The target is a ribosome maturation factor RimM PRC barrel domain-containing protein from unclassified Elusimicrobiota.

Target sequence: MWKVSELAGSRVETTDGMFLGLLTDVIPTGANDVFVVRDEDREVLIPALKTVVVEVSIQDKKIVVKPPPGLLEIYAGPPGSGNPR

Starting nanobody, numbered sequentially along its chain: EVQLVESGGGLVQAGGSLRLFCAASGFTSPILLAAWLRQAPGKRREWVATILYPDIKEYADSVKDRFTISRDNAKNTVSLQMNSLKPEDTAIYFCARYNPGGSYDFSSRYFYWGQGTQVTVSS

Predicted structure:
């Protein structure tokens, strides 16, 4: 249960080291939150599930995630490519 | 103009089923995050179900195992299959869809909302 002010600006990476962007917001959706992660104009939505969020370090401004299968494929492309395909 | 329109509501006997649809026009992106909420008379709007791309679905405990949220990006629709309906499910059901770049919960600022569709479950 994290506040946006605690997490904003954190670097978000996958467990295999891929940089996804910086956390800009947290959307409450009833059961679990959704992290809004941006790199330029690319916006990736990451579910804040215990099976997805592996590490949260407020001190290091770092969040490590293991995205569910298929999630990253919609966002394939360089930063700045716009909406998911 | 972006617009969401709910349909599929109606009157049904307890134990019956309904399927709600939420059709969108004016959106140019795929459905990334969408939800169903409901509001019974005299009560606050309550969350029912959420679907997040690619296929992460979550449900309120009161509807778990009875309701199924689905998305069809080709038809730009979100649906809610409601089975084993109870009188307690009587409410206006609203569809909400995330506005890319938004930063808020299910309030109106960063979600588009439909007008709602009435579901009435009789004993």
């Amino acid at each position: 249960m994290w506040k946006v002010s605690e997490l904003a600006g954190s670097r978000v990476e996958t467990t295999d080291g891929m940089f996804l962007g910086l956390l800009t917001d947290v959307i409450p959706t009833g059961a679990n939150d959704v992290f809004v992660v941006r790199d330029e104009d690319r916006e990736v939505l990451i579910p804040a599930l215990k099976t997805v969020v592996v590490e949260v370090s407020i001190q290091d401004k770092k969040i490590v995630v293991k995205p569910p299968p298929g999630l990253l494929e919609i966002y394939a492309g360089p930063p700045g490519s716009g909406n998911p395909r | 103009e972006v617009q969401l329109v709910e349909s599929g509501g109606g009157l049904v006997q307890a134990g019956g089923s309904l399927r709600l649809f939420c059709a969108a026009s004016g959106f140019t992106s795929p459905i990334l995050l969408a939800a169903w909420l409901r509001q019974a008379p005299g009560k606050r709007r309550e969350w029912v179900a959420t679907i997040l791309y690619p296929d992460i679905k979550e449900y309120a405990d009161s509807v778990k195992d009875r309701f199924t949220i689905s998305r069809d990006n080709a038809k730009n629709t979100v649906s809610l299959q409601m089975n084993s309906l109870k009188p307690e499910d009587t409410a206006i059901y609203f569809c909400a869809r995330y506005n890319p770049g938004g930063s808020y919960d299910f309030s109106s600022r960063y979600f588009y909302w439909g007008q709602g569709t009435q579901v009435t479950v009789s004993s």

All structures and binding outcomes here are computer predictions, not measurements.

What does Y104S do in the first round, given that the binder's Tyr104, in CDR3, only grazes the target's Asp25, Ile27 and Pro28?

Predicted binding hardly changes, and the starting design remains the incumbent. Serine makes no lasting contact, so the ring was probably contributing little.

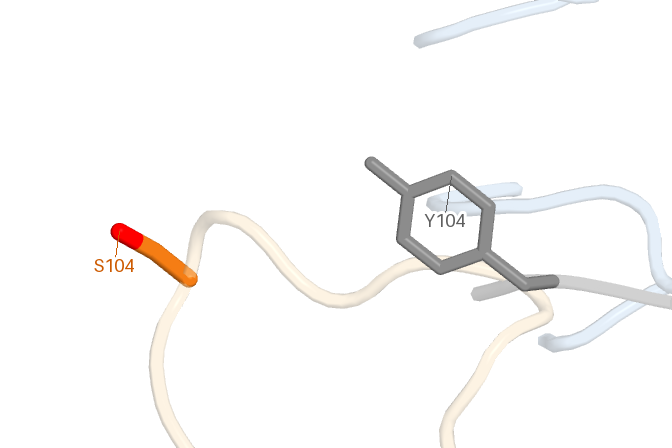
Y104S, with the old binder laid onto the new pose, the old side chain gray and the new one orange; target residues, otherwise blue, are too distant to draw. Each close-up shows one of several predicted models, with close polar atoms joined by dashes; some don't hold up in repeat predictions, and the text doesn't count them.

In CDR2, Glu58 rests against the target's Ala31 and Asn32, hydrogen-bonding to the latter. How does E58W fare?

The variant is expected to be a stronger binder and becomes the incumbent. Trp58 hydrogen-bonds to the target's Thr29 and lies against Asn32, Val34 and Pro47. The indole probably suits this spot because it can cover nonpolar surface while still donating a hydrogen bond.

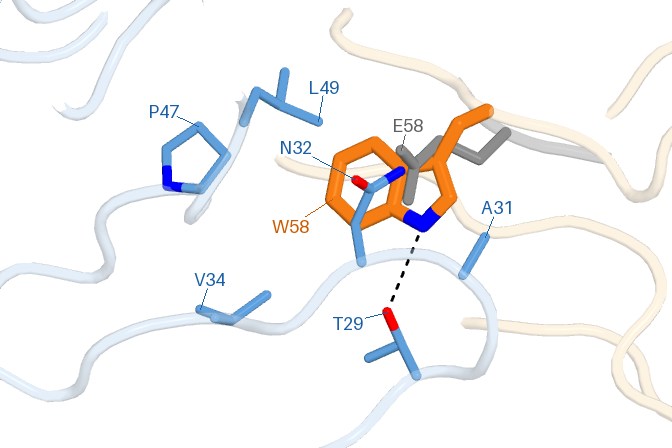
E58W beside target Thr29, Ala31, Asn32, Val34, Pro47 and Leu49.

What happens when L52K and S103R come together? Leu52 in CDR2 touches the target's Leu45 and Pro47, while Ser103 in CDR3 has no regular partner.

A far weaker binder is expected, so both mutations are dropped. No reliable bound arrangement emerges. Burying a lysine's charge against nonpolar residues is a plausible cause, though this round cannot separate the two changes.

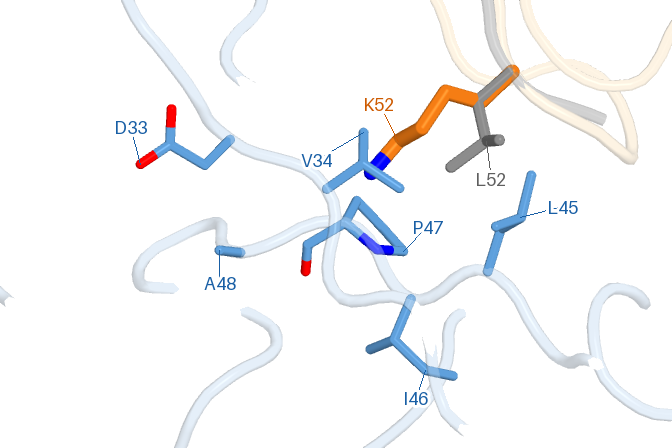
L52K laid onto the earlier design's pose, near target Val34, Leu45 and Pro47.

Tyr98 in CDR3 contacts the target's Ile27 and Leu45 and hydrogen-bonds to Glu43. What follows from Y98K?

This variant is expected to be a weaker binder and is set aside. Lys98 still reaches Ile27 and Leu45 and forms a salt bridge with Glu43. The charge pair apparently does not make up for losing a broad aromatic face.

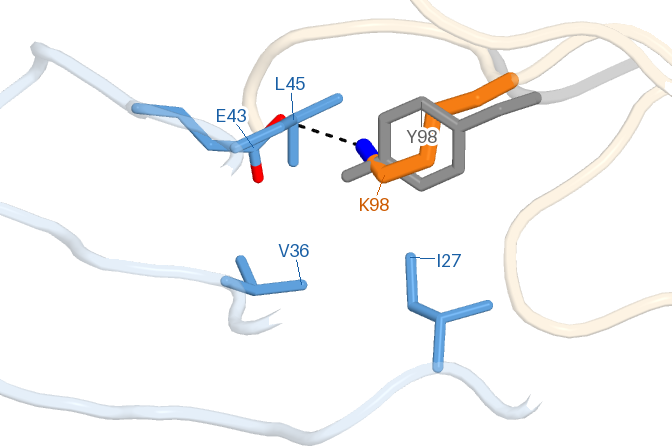
Y98K with target Ile27, Val36, Glu43 and Leu45.

And L33Y, in CDR1, where the leucine sits against the target's Ile27 and Val34?

The prediction is a much weaker binder, and leucine stays. The variant has no dependable pose from which to read contacts, but tyrosine may be too bulky or too polar for this hydrophobic site.

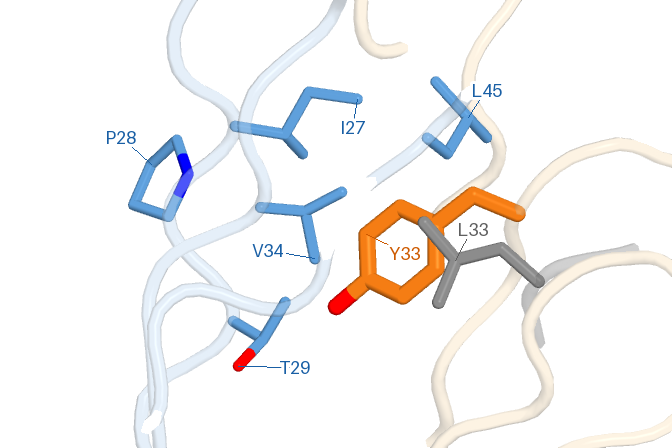
L33Y with target Ile27, Pro28, Thr29, Val34 and Leu45.

The binder's Ser103 makes no consistent contact with the target. What is the effect of S103N?

Expected binding is about the same, so the incumbent stands. Asparagine finds no partner either, which likely explains the indifference.

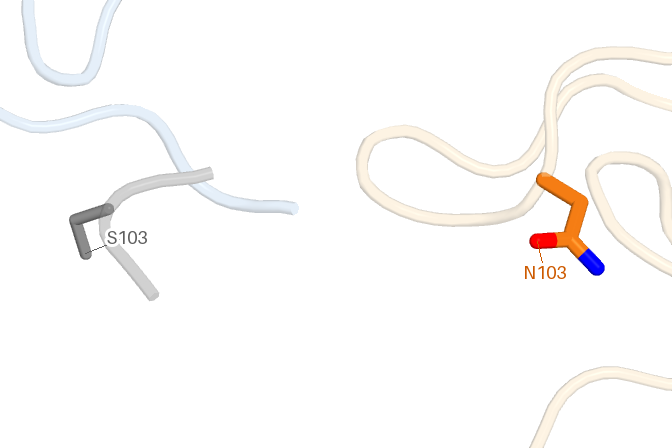
S103N, with the old binder laid onto the new pose and no target residue close enough to draw.

What about S103V, which gives that same unengaged serine's place to a nonpolar side chain?

Neither a stronger nor a weaker binder is expected, and serine is retained. Valine also stays clear of the target, suggesting that hydrophobicity adds little without a surface to cover.

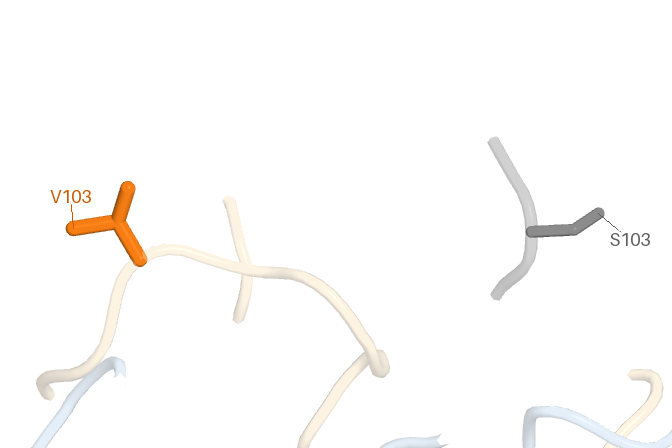
S103V, with the old binder superimposed on the new pose and no target residue in range.

Tyr53 in CDR2 leans on the target's Ile74, and Tyr110 in CDR3 touches the target's Asp25 and Ile27, with a hydrogen bond to Asp25. How do Y53V and Y110I perform together?

The pair is expected to make a stronger binder, and both mutations join E58W in the incumbent. Val53 keeps the Ile74 contact, Ile110 keeps Ile27 without the Asp25 hydrogen bond, and the binder's Pro54 now reaches Ile74 too. Compact branched side chains may let the surfaces settle together, but neither mutation can be credited alone.

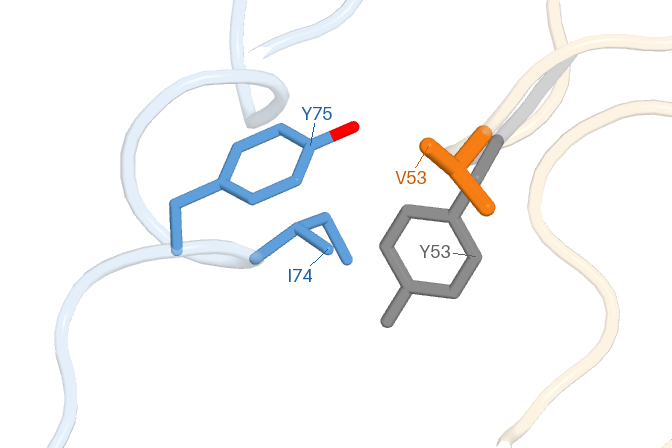
Y53V beside target Ile74 and Tyr75.

Phe111 in CDR3 also rests on the target's Ile27. What does F111L change?

Predicted binding stays roughly level, and phenylalanine is kept. Leu111 only brushes Ile27, while the binder's Leu33, Val53 and Trp58 gain packing against the target's Ile27, Tyr75 and Thr29, respectively. These shifts may offset the lost ring.

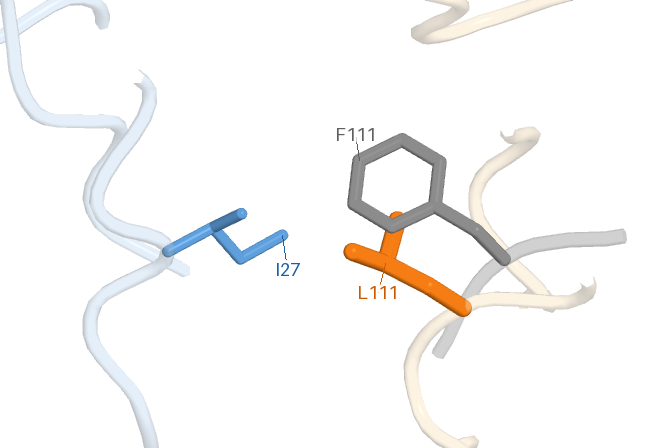
F111L next to target Ile27.

The binder's Trp58 hydrogen-bonds to the target's Thr29 and covers Asn32, Val34 and Pro47. Where does W58N lead?

It leads to a variant expected to be a far weaker binder, and the incumbent holds. Asn58 touches the target's Ala31 and hydrogen-bonds to Asn32 but misses Val34 and Pro47. The binder's Leu33 also shifts from Val34 to the target's Ile27. A hydrogen bond seems a poor substitute for the indole's nonpolar reach.

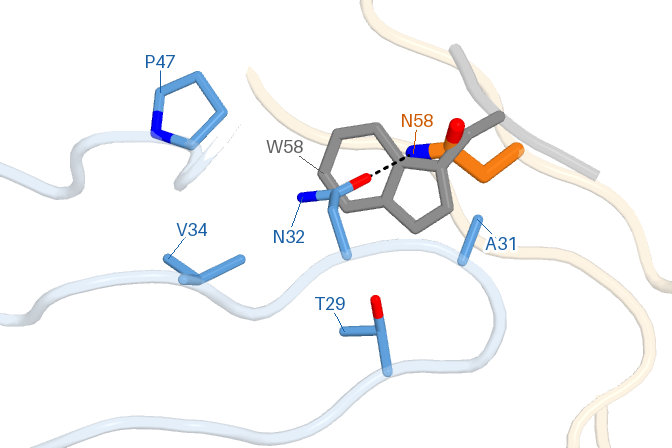
W58N with target Thr29, Ala31, Asn32, Val34 and Pro47.

Suppose W58N comes with S103N, replacing both that tryptophan and the binder's contact-free Ser103. What then?

Again a much weaker binder is expected, and neither mutation is kept. Asn58 meets the target's Ala31 and Asn32 as before, and Asn103 engages nothing. The single mutations point to the loss of tryptophan as the cause.

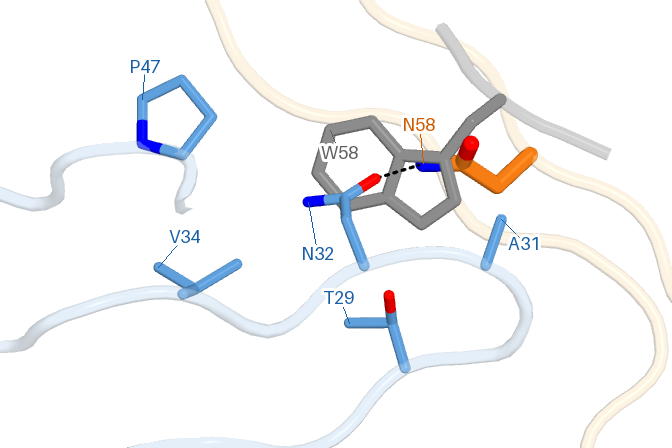
W58N in the double mutant, with target Thr29, Ala31, Asn32, Val34 and Pro47.

In the incumbent, Tyr104 just skims the target's Asp25. How does Y104N compare?

The two are predicted to bind about equally, so tyrosine remains. Asn104 has no steady contact, although the backbone of the binder's Gly101 gains a hydrogen bond to the target's Glu43. As with serine, removing this peripheral ring seems to matter little.

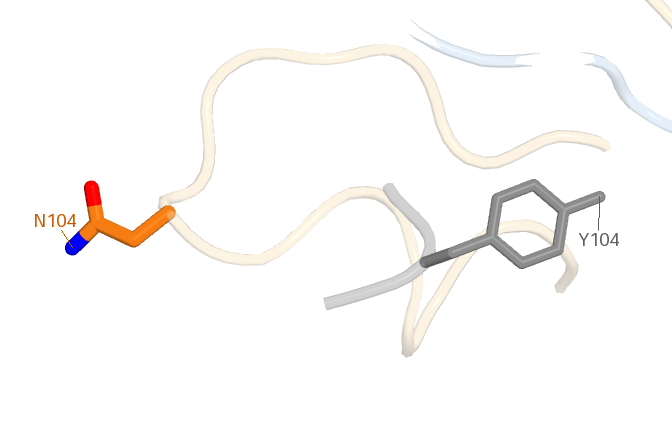
Y104N, with the old binder overlaid on the new pose and no target residue near enough to show.

W58E restores the original glutamate where tryptophan contacts the target's Thr29, Asn32, Val34 and Pro47. What does it do with Y53V and Y110I in place?

The reversion is expected to be a weaker binder and is discarded. Glu58 touches the target's Ala31 and hydrogen-bonds to Asn32, much as asparagine does. Losing the indole's hold on Val34 and Pro47 is again the likely cost.

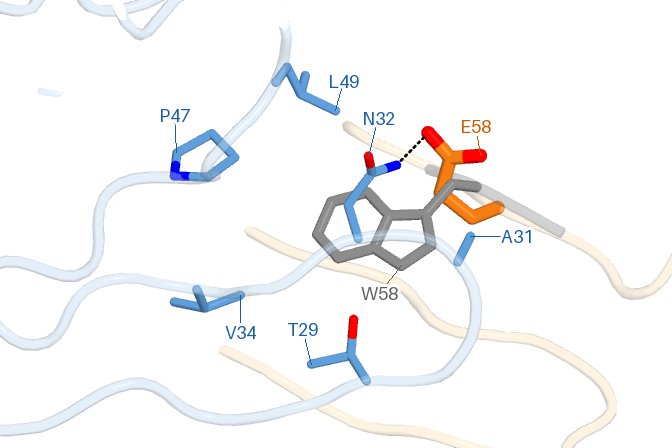
W58E with target Thr29, Ala31, Asn32, Val34, Pro47 and Leu49.

Pro54 in CDR2 meets the target's Gly70 and the helical residues Leu71 and Ile74. What comes of P54L?

A stronger binder is expected, and it takes over as the incumbent. Leu54 touches the same residues, so its partners alone do not explain the gain. It may fill the space better or let the loop relax. Elsewhere, the binder's Leu32 reaches target Tyr75, framework Trp47 hydrogen-bonds to the backbone of target Pro28, and the binder's Leu52 trades target Leu45 for Val34.

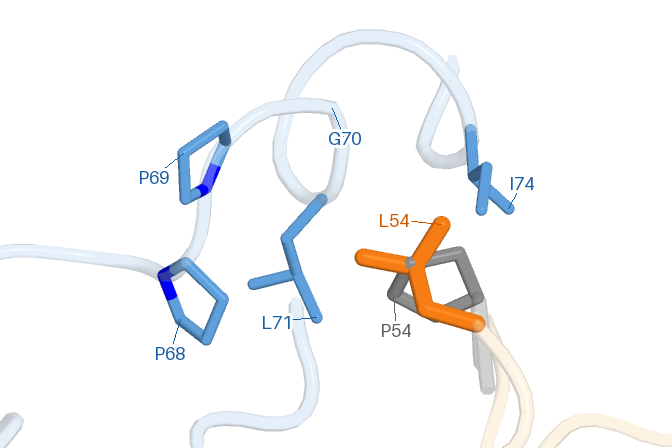
P54L with target Pro68, Pro69, Gly70, Leu71 and Ile74.

How does the design respond to Y59M, at a CDR2 tyrosine in only glancing contact with the target's Ala31?

Expected binding is essentially unchanged, and the mutation is not adopted. Met59 touches Ala31 just as lightly, suggesting a position at the rim of the interface.

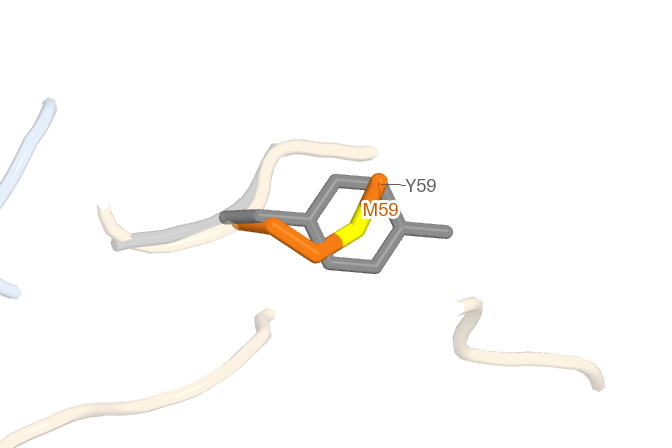
Y59M, with no target residue close enough to draw.

With P54L in place, the binder's Trp58 hydrogen-bonds to the target's Thr29 and spans Ala31, Asn32, Val34, Pro47 and Leu49. What does W58E do in this round?

The variant is expected to be a far weaker binder, so tryptophan stays. Glu58 reaches only Ala31 and Asn32, hydrogen-bonding to the latter, and the binder's Leu33 loses the target's Val34 and Leu45 while gaining Ile27. The penalty may be larger than before because tryptophan now covers more surface.

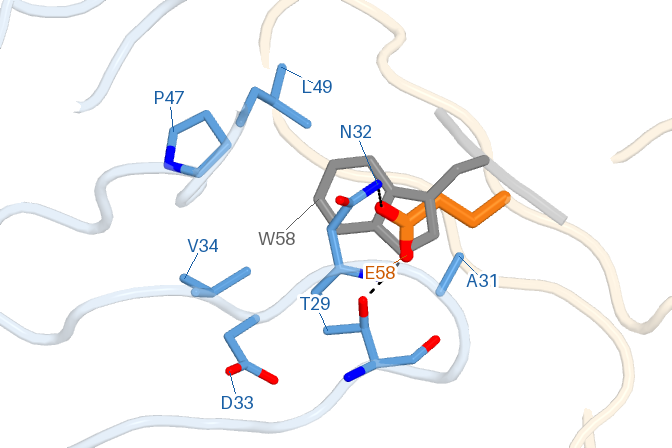
W58E with target Thr29, Ala31, Asn32, Val34, Pro47 and Leu49.

The best design carries Y53V, P54L, E58W and Y110I, and is expected to be a far stronger binder than the start, with a confidently predicted interface.

Final sequence: EVQLVESGGGLVQAGGSLRLFCAASGFTSPILLAAWLRQAPGKRREWVATILVLDIKWYADSVKDRFTISRDNAKNTVSLQMNSLKPEDTAIYFCARYNPGGSYDFSSRIFYWGQGTQVTVSS

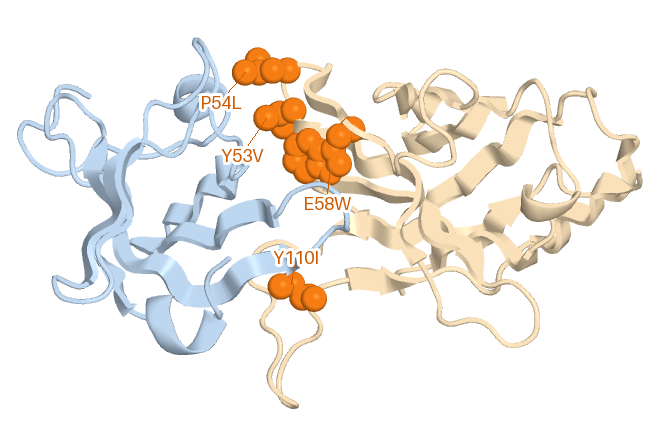
The final complex, with the target pale blue, the binder pale orange and the changed side chains as orange spheres.

Against this target, the predictions favor well-fitted nonpolar side chains supported by hydrogen bonds. The clearest preference is for tryptophan at binder position 58, linking the target's Thr29 to the patch of Val34, Pro47 and Leu49. Leucine at 54 suits the target's Leu71 and Ile74, and valine at 53 with isoleucine at 110 is favored as a pair. The binder's Leu33 and Leu52 cover the surface around target Val34, its Tyr98 combines packing with hydrogen bonds to target Arg38 and Glu43, and its untested Trp47 lies along the target's Thr29 loop.

The substitutions tried alone at binder positions 59, 103, 104 and 111 make little predicted difference. The predictions argue against smaller polar residues at 58, tyrosine at 33, lysine at 98 even with its salt bridge and, less certainly, lysine at 52.